Designing an antibody against a Pseudomonas Arc-like DNA binding domain-containing protein

How does an antibody grip a surface crowded with acidic side chains? This site on the Pseudomonas Arc-like DNA binding domain-containing protein mixes aspartates and glutamates with hydrophobic patches across helices, strands and loops. Covering a carboxylate strips away its water, so a binder must offer polar partners in return. All structures and binding changes here are computational predictions, not experimental observations.

Target sequence: MKRTDPQFKLRIPENLKAKVDDSAKANHRSVNAEIVARLEASFDEGVTLEKLVPVKKAQELSLIARRRIPDIVRQRIIKAINKAIAMGHSAASAEFYDLDLEGGLSGEEASDLLHGIDEELLNAGYEVEWDGPAAVTIFLWPPERA

Starting antibody variable domains: VH: QVQLQESGPGLVKPSETLSLTCTVSGGFINFSHLYWGWIRQPPGKGLEWIGSIDYSGSTYYNPSLKSRVTISVDTSKNQFSLKMNSMTAADTAVYYCARLNFLLRAGRDIYTTTYFAYWGQGTLVTVSS VL: QSALTQPPSVSGAPGQRVAISCTGSSAFSADDFVVHWYQQLPRTAPKLLIYGNYRRRSGVPDRFSGSQSGTSASLVITGLQPEDEADYFCQSTDRSLNAQVFGTGTKVTVL

Predicted structure:
């Protein structure tokens, strides 16, 4: 961000400001840099690149995309649980092979991304079994009462 | 699907050190919800857990073997290894590597819910002069 | 001498029910006794059947079931079939030693 860049004032709802603040903190940058990056991404939706991007831009775009993975995983898990509820099943299953986490991330990086999801599920009372980073089973109750 | 393959010598002389390697394909070796373990089975006998290594690099060993066993990981090769010193005829067995999964439960130690989800095919190690 | 004791053998005719017990020593607590079960066919690696006392691994027939009470667990096979002839092992964790423990093993014979 340059001091000679144009400025304008923006009024936004308080809850949206909080979301931007949280995202800027997660992305380790100022609120202004966060907003600018989001506006740029909105004009480049889908990452339709006609030419080879510089490595620094590729790194930024990759990190932005990586931050969506926990939300994608979380939403698939919620959808699987809701389906299991609707069908009267005792367990839900979700798969993430299409995300290719093992091809694009280290085991440590994948573990860090998924850590919060485990805590949410445990706090909500679920029992959980991961079969690597690409498959999870969420148990709604024990199959048998002792 | 994850696959595990043991490799190493099938014959070891008494008092020498056994060195086995398990190569993991189809999955990360350093993932927070997995342990990696070694199990052995003397011919015609039961299963004996040798030891395990978790995602943080912490090792857990069978107390009866602990003084002569080392388990290690090479994340660059997606392998984990077993070294066992001072081999004797009593150590003749089929040696398996395995991936350990566990159930996450609120208020439970994850180690107490650990099970051997995937096994290698096993390799026979004979201790003989 | 294993901290998990199983009968050395059990037998039954095709179609019958057999049960395999797995009894923990004083090293185990009833509140924290979680048992897993493995089938080992001749000259093959063990295969997980039941985990978490009663949860069947994907692809395992529902004629296999597990249960736990106190420091004792049981694997039940109903509708016994010839291919069920194998060795069966239970496994649990000794928390005081941070050790994984396999049961003594049970040979199931189909008559």

Numbering runs sequentially along each chain. Each round is compared with the reference, the best design so far, which is initially the starting antibody.

1. Is heavy L104R with light R55K expected to keep, gain or lose binding? Likely to keep it. In CDR-H3, heavy L104 lies against target D118 and V128. Arginine retains the backbone hydrogen bond to V128, touches L122 and adds salt bridges to D118 and E119. In CDR-L2, lysine preserves light R55's salt bridge to target E127 and contact with F139. The new charge pairs bring no clear net gain, and neither mutation is kept.

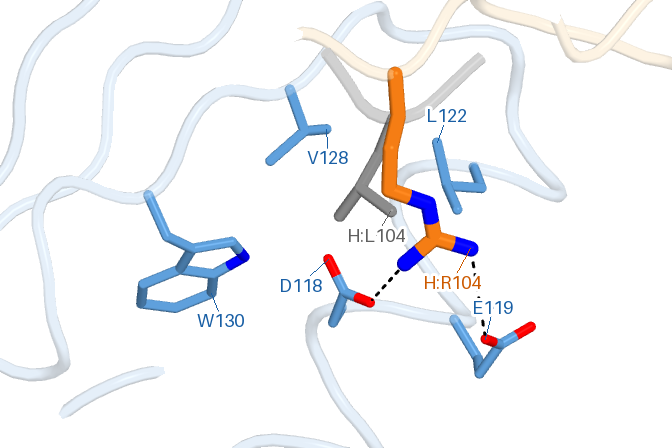
Heavy L104R beside target D118, E119, L122 and V128, with the old side chain gray, the new one orange and target residues blue. Dashes in these pictures mark polar contacts in a single prediction; the description keeps to bonds found in a majority of the models.

2. What does heavy Y118M with light R55K do to binding? It is predicted to weaken it. Heavy Y118, in CDR-H3, hydrogen-bonds to target D131, a role methionine cannot fill. The variant cannot be placed reliably, so its contacts are unknown. Since light R55K was tolerated in round 1, suspicion falls on losing the tyrosine, though that mutation is not tested alone. Both are dropped.

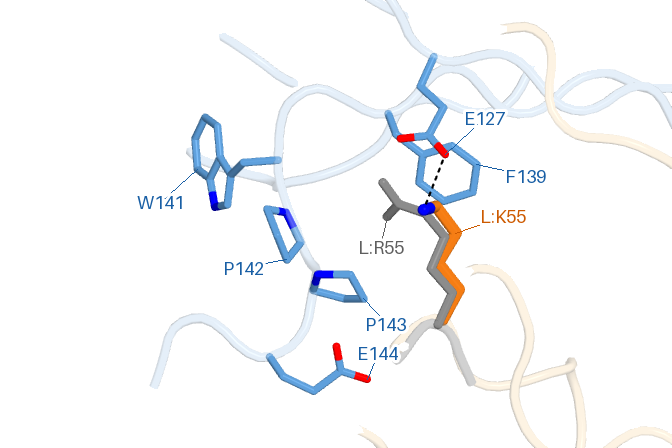
Light R55K near target E127, F139 and W141.

3. Assume heavy L103M is introduced. Is binding predicted to drop? Yes. This CDR-H3 leucine rests against target E127 and E129 on a strand. Methionine is also hydrophobic, but unbranched and more flexible, and may fit less snugly. With no dependable model of the complex, that remains a guess. Leucine stays.

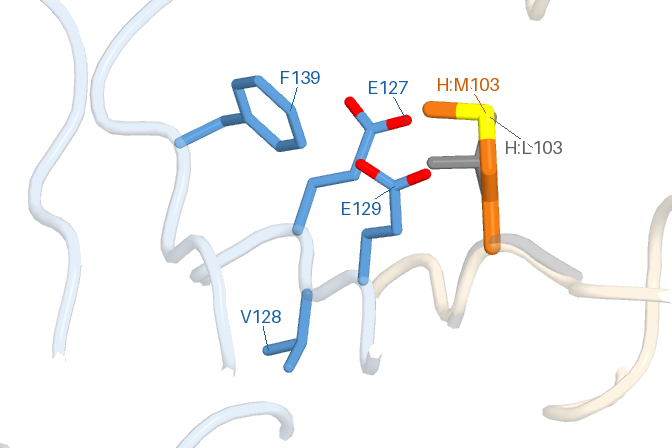
Heavy L103M near target E127, V128, E129 and F139.

4. What verdict does heavy S32F/F102V earn? Neutral; predicted binding is flat. In CDR-H1, phenylalanine keeps heavy S32's backbone hydrogen bond to target S111 and spreads over S111, L114, D118 and W130, while heavy H33 loses contact with W130. Heavy position 102, in CDR-H3, only grazes target V128 and E129 with either side chain. The ring may partly be trading one contact for another. The reference stands.

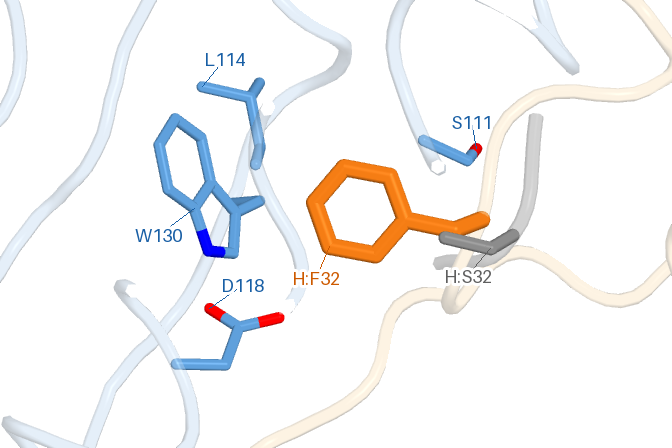
Heavy S32F beside target S111, L114, D118 and W130.

5. Would you expect light D31E to destabilise the complex? No, predicted stability stays about the same. Neither aspartate nor the longer glutamate makes lasting contact with the target from this CDR-L1 position, and the charge is unchanged. The mutation is not kept.

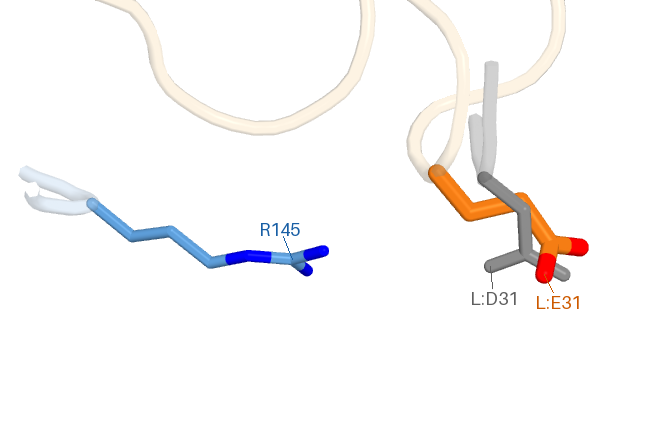
Light D31E with target R145.

6. What is the expected outcome of heavy F28S? Probably unchanged binding. In CDR-H1, heavy F28 covers target L101, E102, L105, S106, G107 and P133. Serine touches only E102, with which it gains a backbone hydrogen bond. That bond may compensate, or the ring may contribute less than its footprint suggests. Phenylalanine stays.

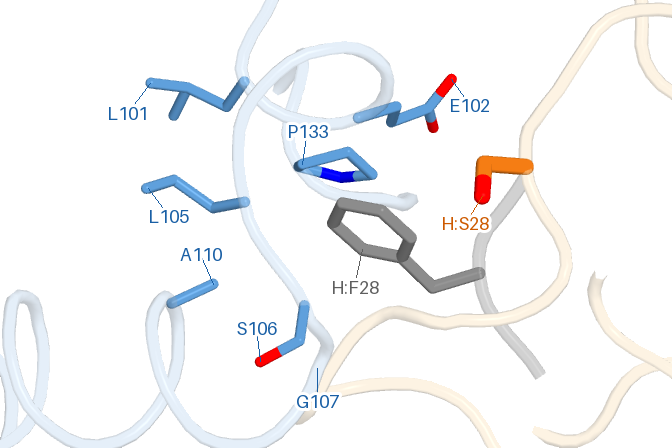
Heavy F28S near target L101, E102, L105 and P133.

7. Should heavy F28Y keep, gain or lose binding? It is predicted to keep it. Tyrosine adds a hydroxyl to the ring and retains contact only with target E102. Two very different replacements now give up the broad patch without clear cost, suggesting a permissive position. The reference is unchanged.

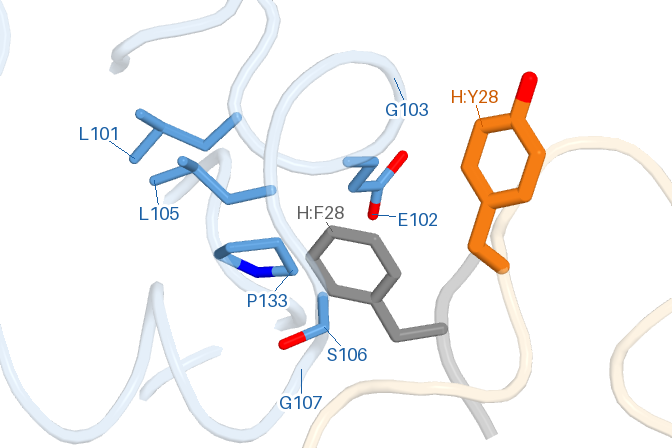
Heavy F28Y near target L101, E102, L105 and P133.

8. What does heavy F102Y/Y118E do to binding? It sharply weakens predicted binding, and no trustworthy arrangement of the complex emerges. Heavy F102 only brushes the target, whereas glutamate at heavy 118 replaces a hydrogen-bond donor to target D131 with a like charge. Repulsion is plausible and fits round 2, although the two mutations cannot be separated. Both are discarded.

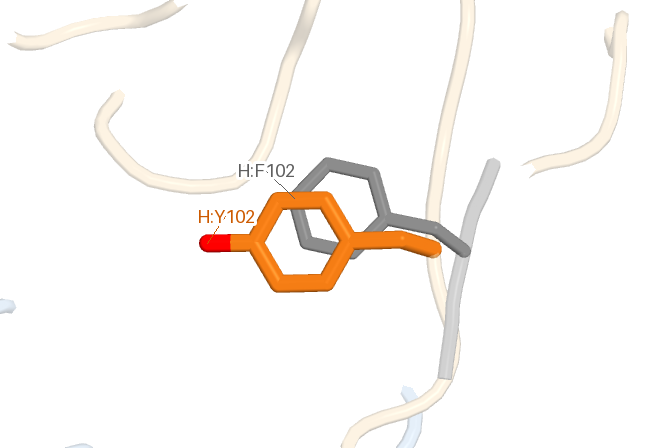
Heavy F102Y, with no target residue close enough to be drawn.

9. Suppose heavy L104R/Y115H is introduced. Is binding predicted to drop? No, it is predicted to rise. Heavy R104 turns a simple contact with target D118 into a salt bridge, lies against L122 and V128, and keeps the backbone bond to V128. Also in CDR-H3, the smaller histidine preserves heavy Y115's hydrogen bond to target E129. Elsewhere, heavy N30 gains a hydrogen bond to the backbone of target G107, and heavy R99 nestles against target D131. L104R gave no gain with a different partner in round 1, so credit belongs to the pair, which enters the reference.

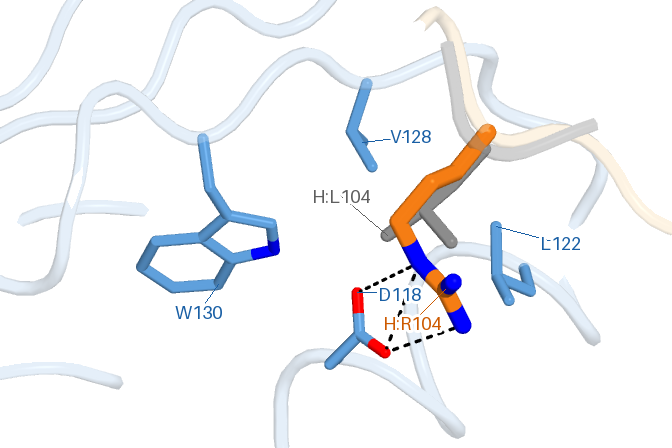
Heavy L104R beside target D118, L122, V128 and W130.

10. What is the verdict on heavy A106G? Favourable; predicted binding goes up. The CDR-H3 alanine rests on target L122, while glycine only skims L122, G125 and Y126. However, neighbouring heavy G107 gains a backbone-to-backbone hydrogen bond with target L122, heavy Y111 bonds to target E127, and heavy H115 settles against target E129. Heavy R99, N101 and R104 give up some packing. Glycine's backbone freedom probably lets the loop seat better. The mutation is carried forward.

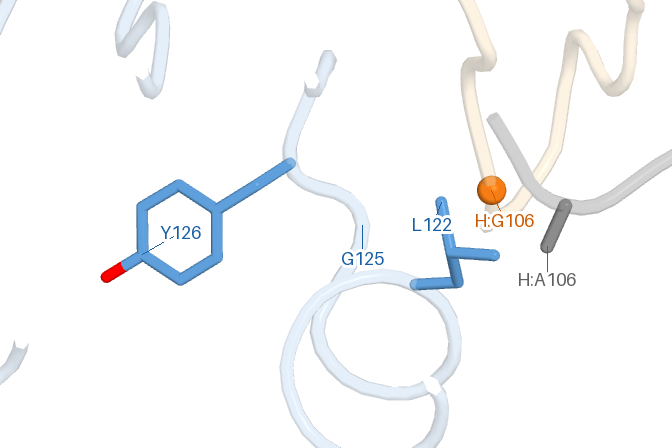
Heavy A106G near target L122, G125 and Y126.

11. Would heavy N30S destabilise the complex? No, stability is predicted to hold. In CDR-H1, serine keeps asparagine's hydrogen bond to the backbone of target G107, though it loses the packing there. A small polar side chain seems sufficient, but brings no advantage, so asparagine remains.

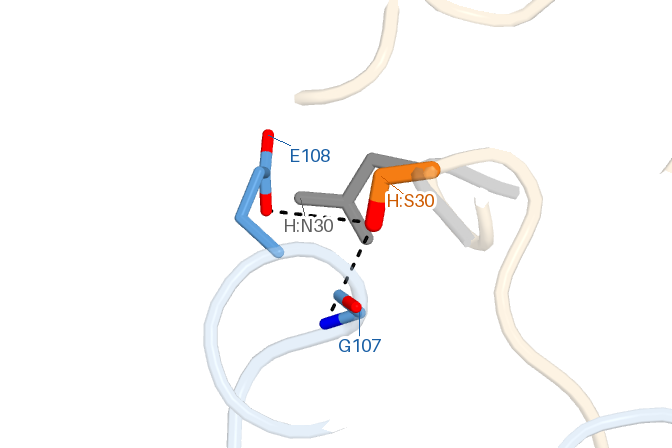
Heavy N30S near target G107 and E108.

12. What outcome is expected from heavy F116I with light D31E? Probably diminished binding. Heavy position 116, in CDR-H3, makes no lasting target contact before or after, and light E31 only brushes target A146. Heavy R105 gains contact with target P143, but heavy Y111 loses its bond to target E127, and heavy F28 leaves target L101 and S106. Light D31E was neutral in the starting design, so heavy F116 may support the loop from behind, though this pair cannot prove it. Neither is kept.

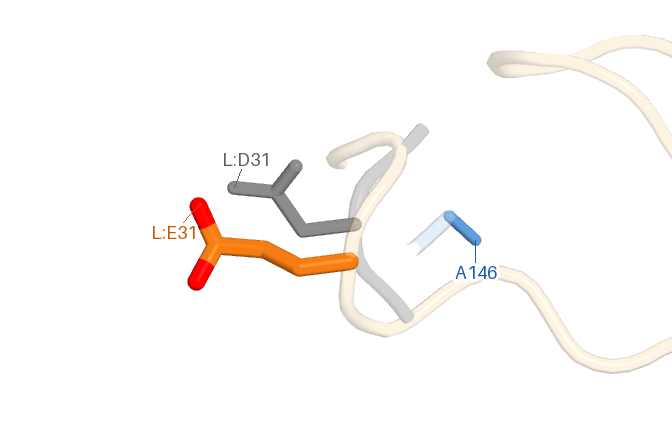
Light D31E with target A146.

13. Is heavy S32F alone expected to keep, gain or lose binding? Likely to lose a great deal. In this reference, serine bonds to target S111 through both backbone and side chain. Phenylalanine keeps only the backbone bond and again covers S111, L114, D118 and W130, while heavy N30 loses its bond to target G107. The starting design did not rely on those lost bonds, which may explain why the ring was tolerated alongside heavy F102V in round 4. Serine stays.

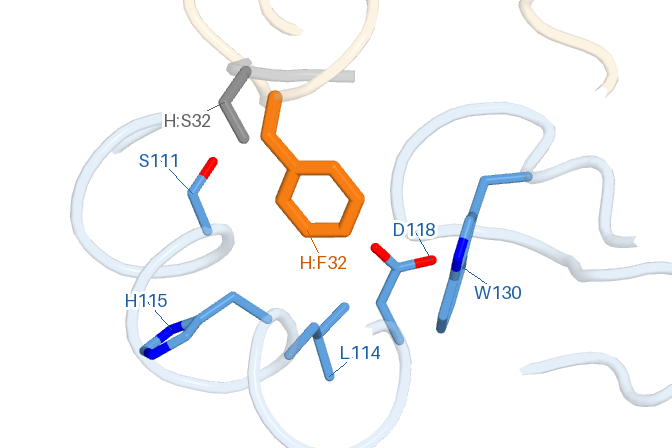
Heavy S32F beside target S111, L114, D118 and W130.

14. What does heavy R104F do to binding? It greatly weakens it in the prediction. Arginine pairs with target D118, lies along L122 and bonds to the V128 backbone. Phenylalanine cannot form the salt bridge, and the variant yields no reliable complex. Since uncharged leucine served in the starting design, the rigid ring may also fit poorly. Arginine is retained.

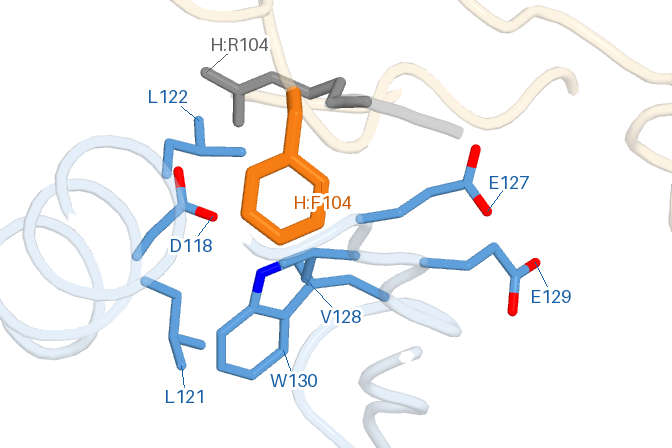
Heavy R104F overlaid on the reference, near target D118, L122, V128 and W130.

15. If light Y54W is introduced, is binding predicted to drop? No, it is predicted to stay level. In CDR-L2, both tyrosine and tryptophan lie against target P142 and P143. Aromatic faces suit proline rings, and the larger one reaches no new partner. Tyrosine stays.

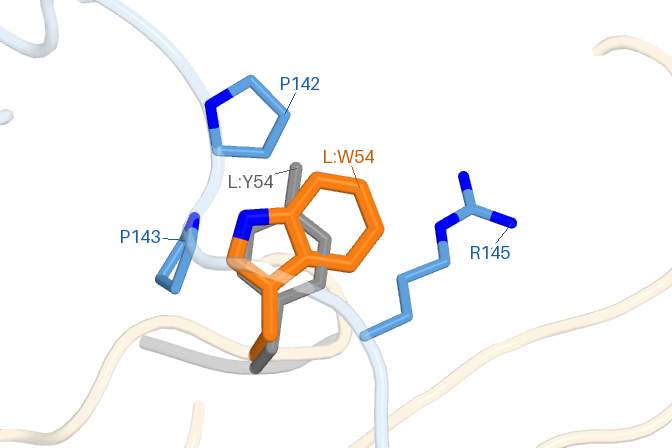
Light Y54W near target P142, P143 and R145.

16. What verdict goes to heavy N30S/S32F? Unfavourable; predicted binding goes down. Heavy S30 now only grazes target G107, E108 and S111, without the hydrogen bond it kept in round 11. Heavy F32 again covers target L114, D118 and W130, keeping its backbone bond to S111 but losing the side-chain bond. The single mutations point to S32F as the likely cause, though the contacts do not explain why the loss is smaller than in round 13. Both are dropped.

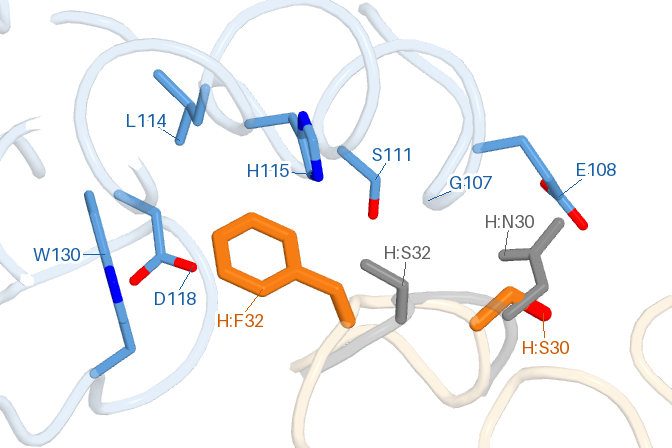
Heavy N30S/S32F near target G107, E108, S111, L114, D118 and W130.

The best design is the reference from round 10, carrying heavy L104R/A106G/Y115H. It is predicted to bind far better than the start, with moderate confidence in the modelled interface.

Final sequence: VH: QVQLQESGPGLVKPSETLSLTCTVSGGFINFSHLYWGWIRQPPGKGLEWIGSIDYSGSTYYNPSLKSRVTISVDTSKNQFSLKMNSMTAADTAVYYCARLNFLRRGGRDIYTTTHFAYWGQGTLVTVSS VL: QSALTQPPSVSGAPGQRVAISCTGSSAFSADDFVVHWYQQLPRTAPKLLIYGNYRRRSGVPDRFSGSQSGTSASLVITGLQPEDEADYFCQSTDRSLNAQVFGTGTKVTVL

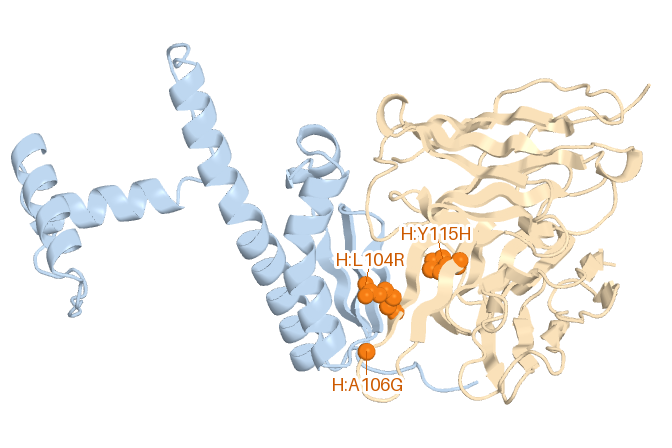
The whole final complex, with the target pale blue, the antibody pale orange and side chains that differ from the start shown as orange spheres.

What does this target want from a binder? The predictions favor a CDR-H3 that meets its acids with positive charges and hydrogen-bond donors. Heavy R104 pairs with target D118; heavy R105 and Y111, with light R55, meet target E127; heavy N101 and H115 meet target E129; and heavy R99, N101 and Y118 meet target D131. They also favor leucine at heavy 103 and flexible glycine at heavy 106, with the loop's backbone bonded to target V128 and L122. In CDR-H1, small polar residues suit heavy 30 and 32, facing target G107 and S111. Heavy 28 tolerates varied side chains, and either tested aromatic suits light 54.

In this arrangement, the predictions argue against phenylalanine at heavy 32 or 104 and methionine at heavy 103. Less certainly, because those mutations came in pairs, they warn against replacing heavy F116 or Y118, especially with an acid facing target D131.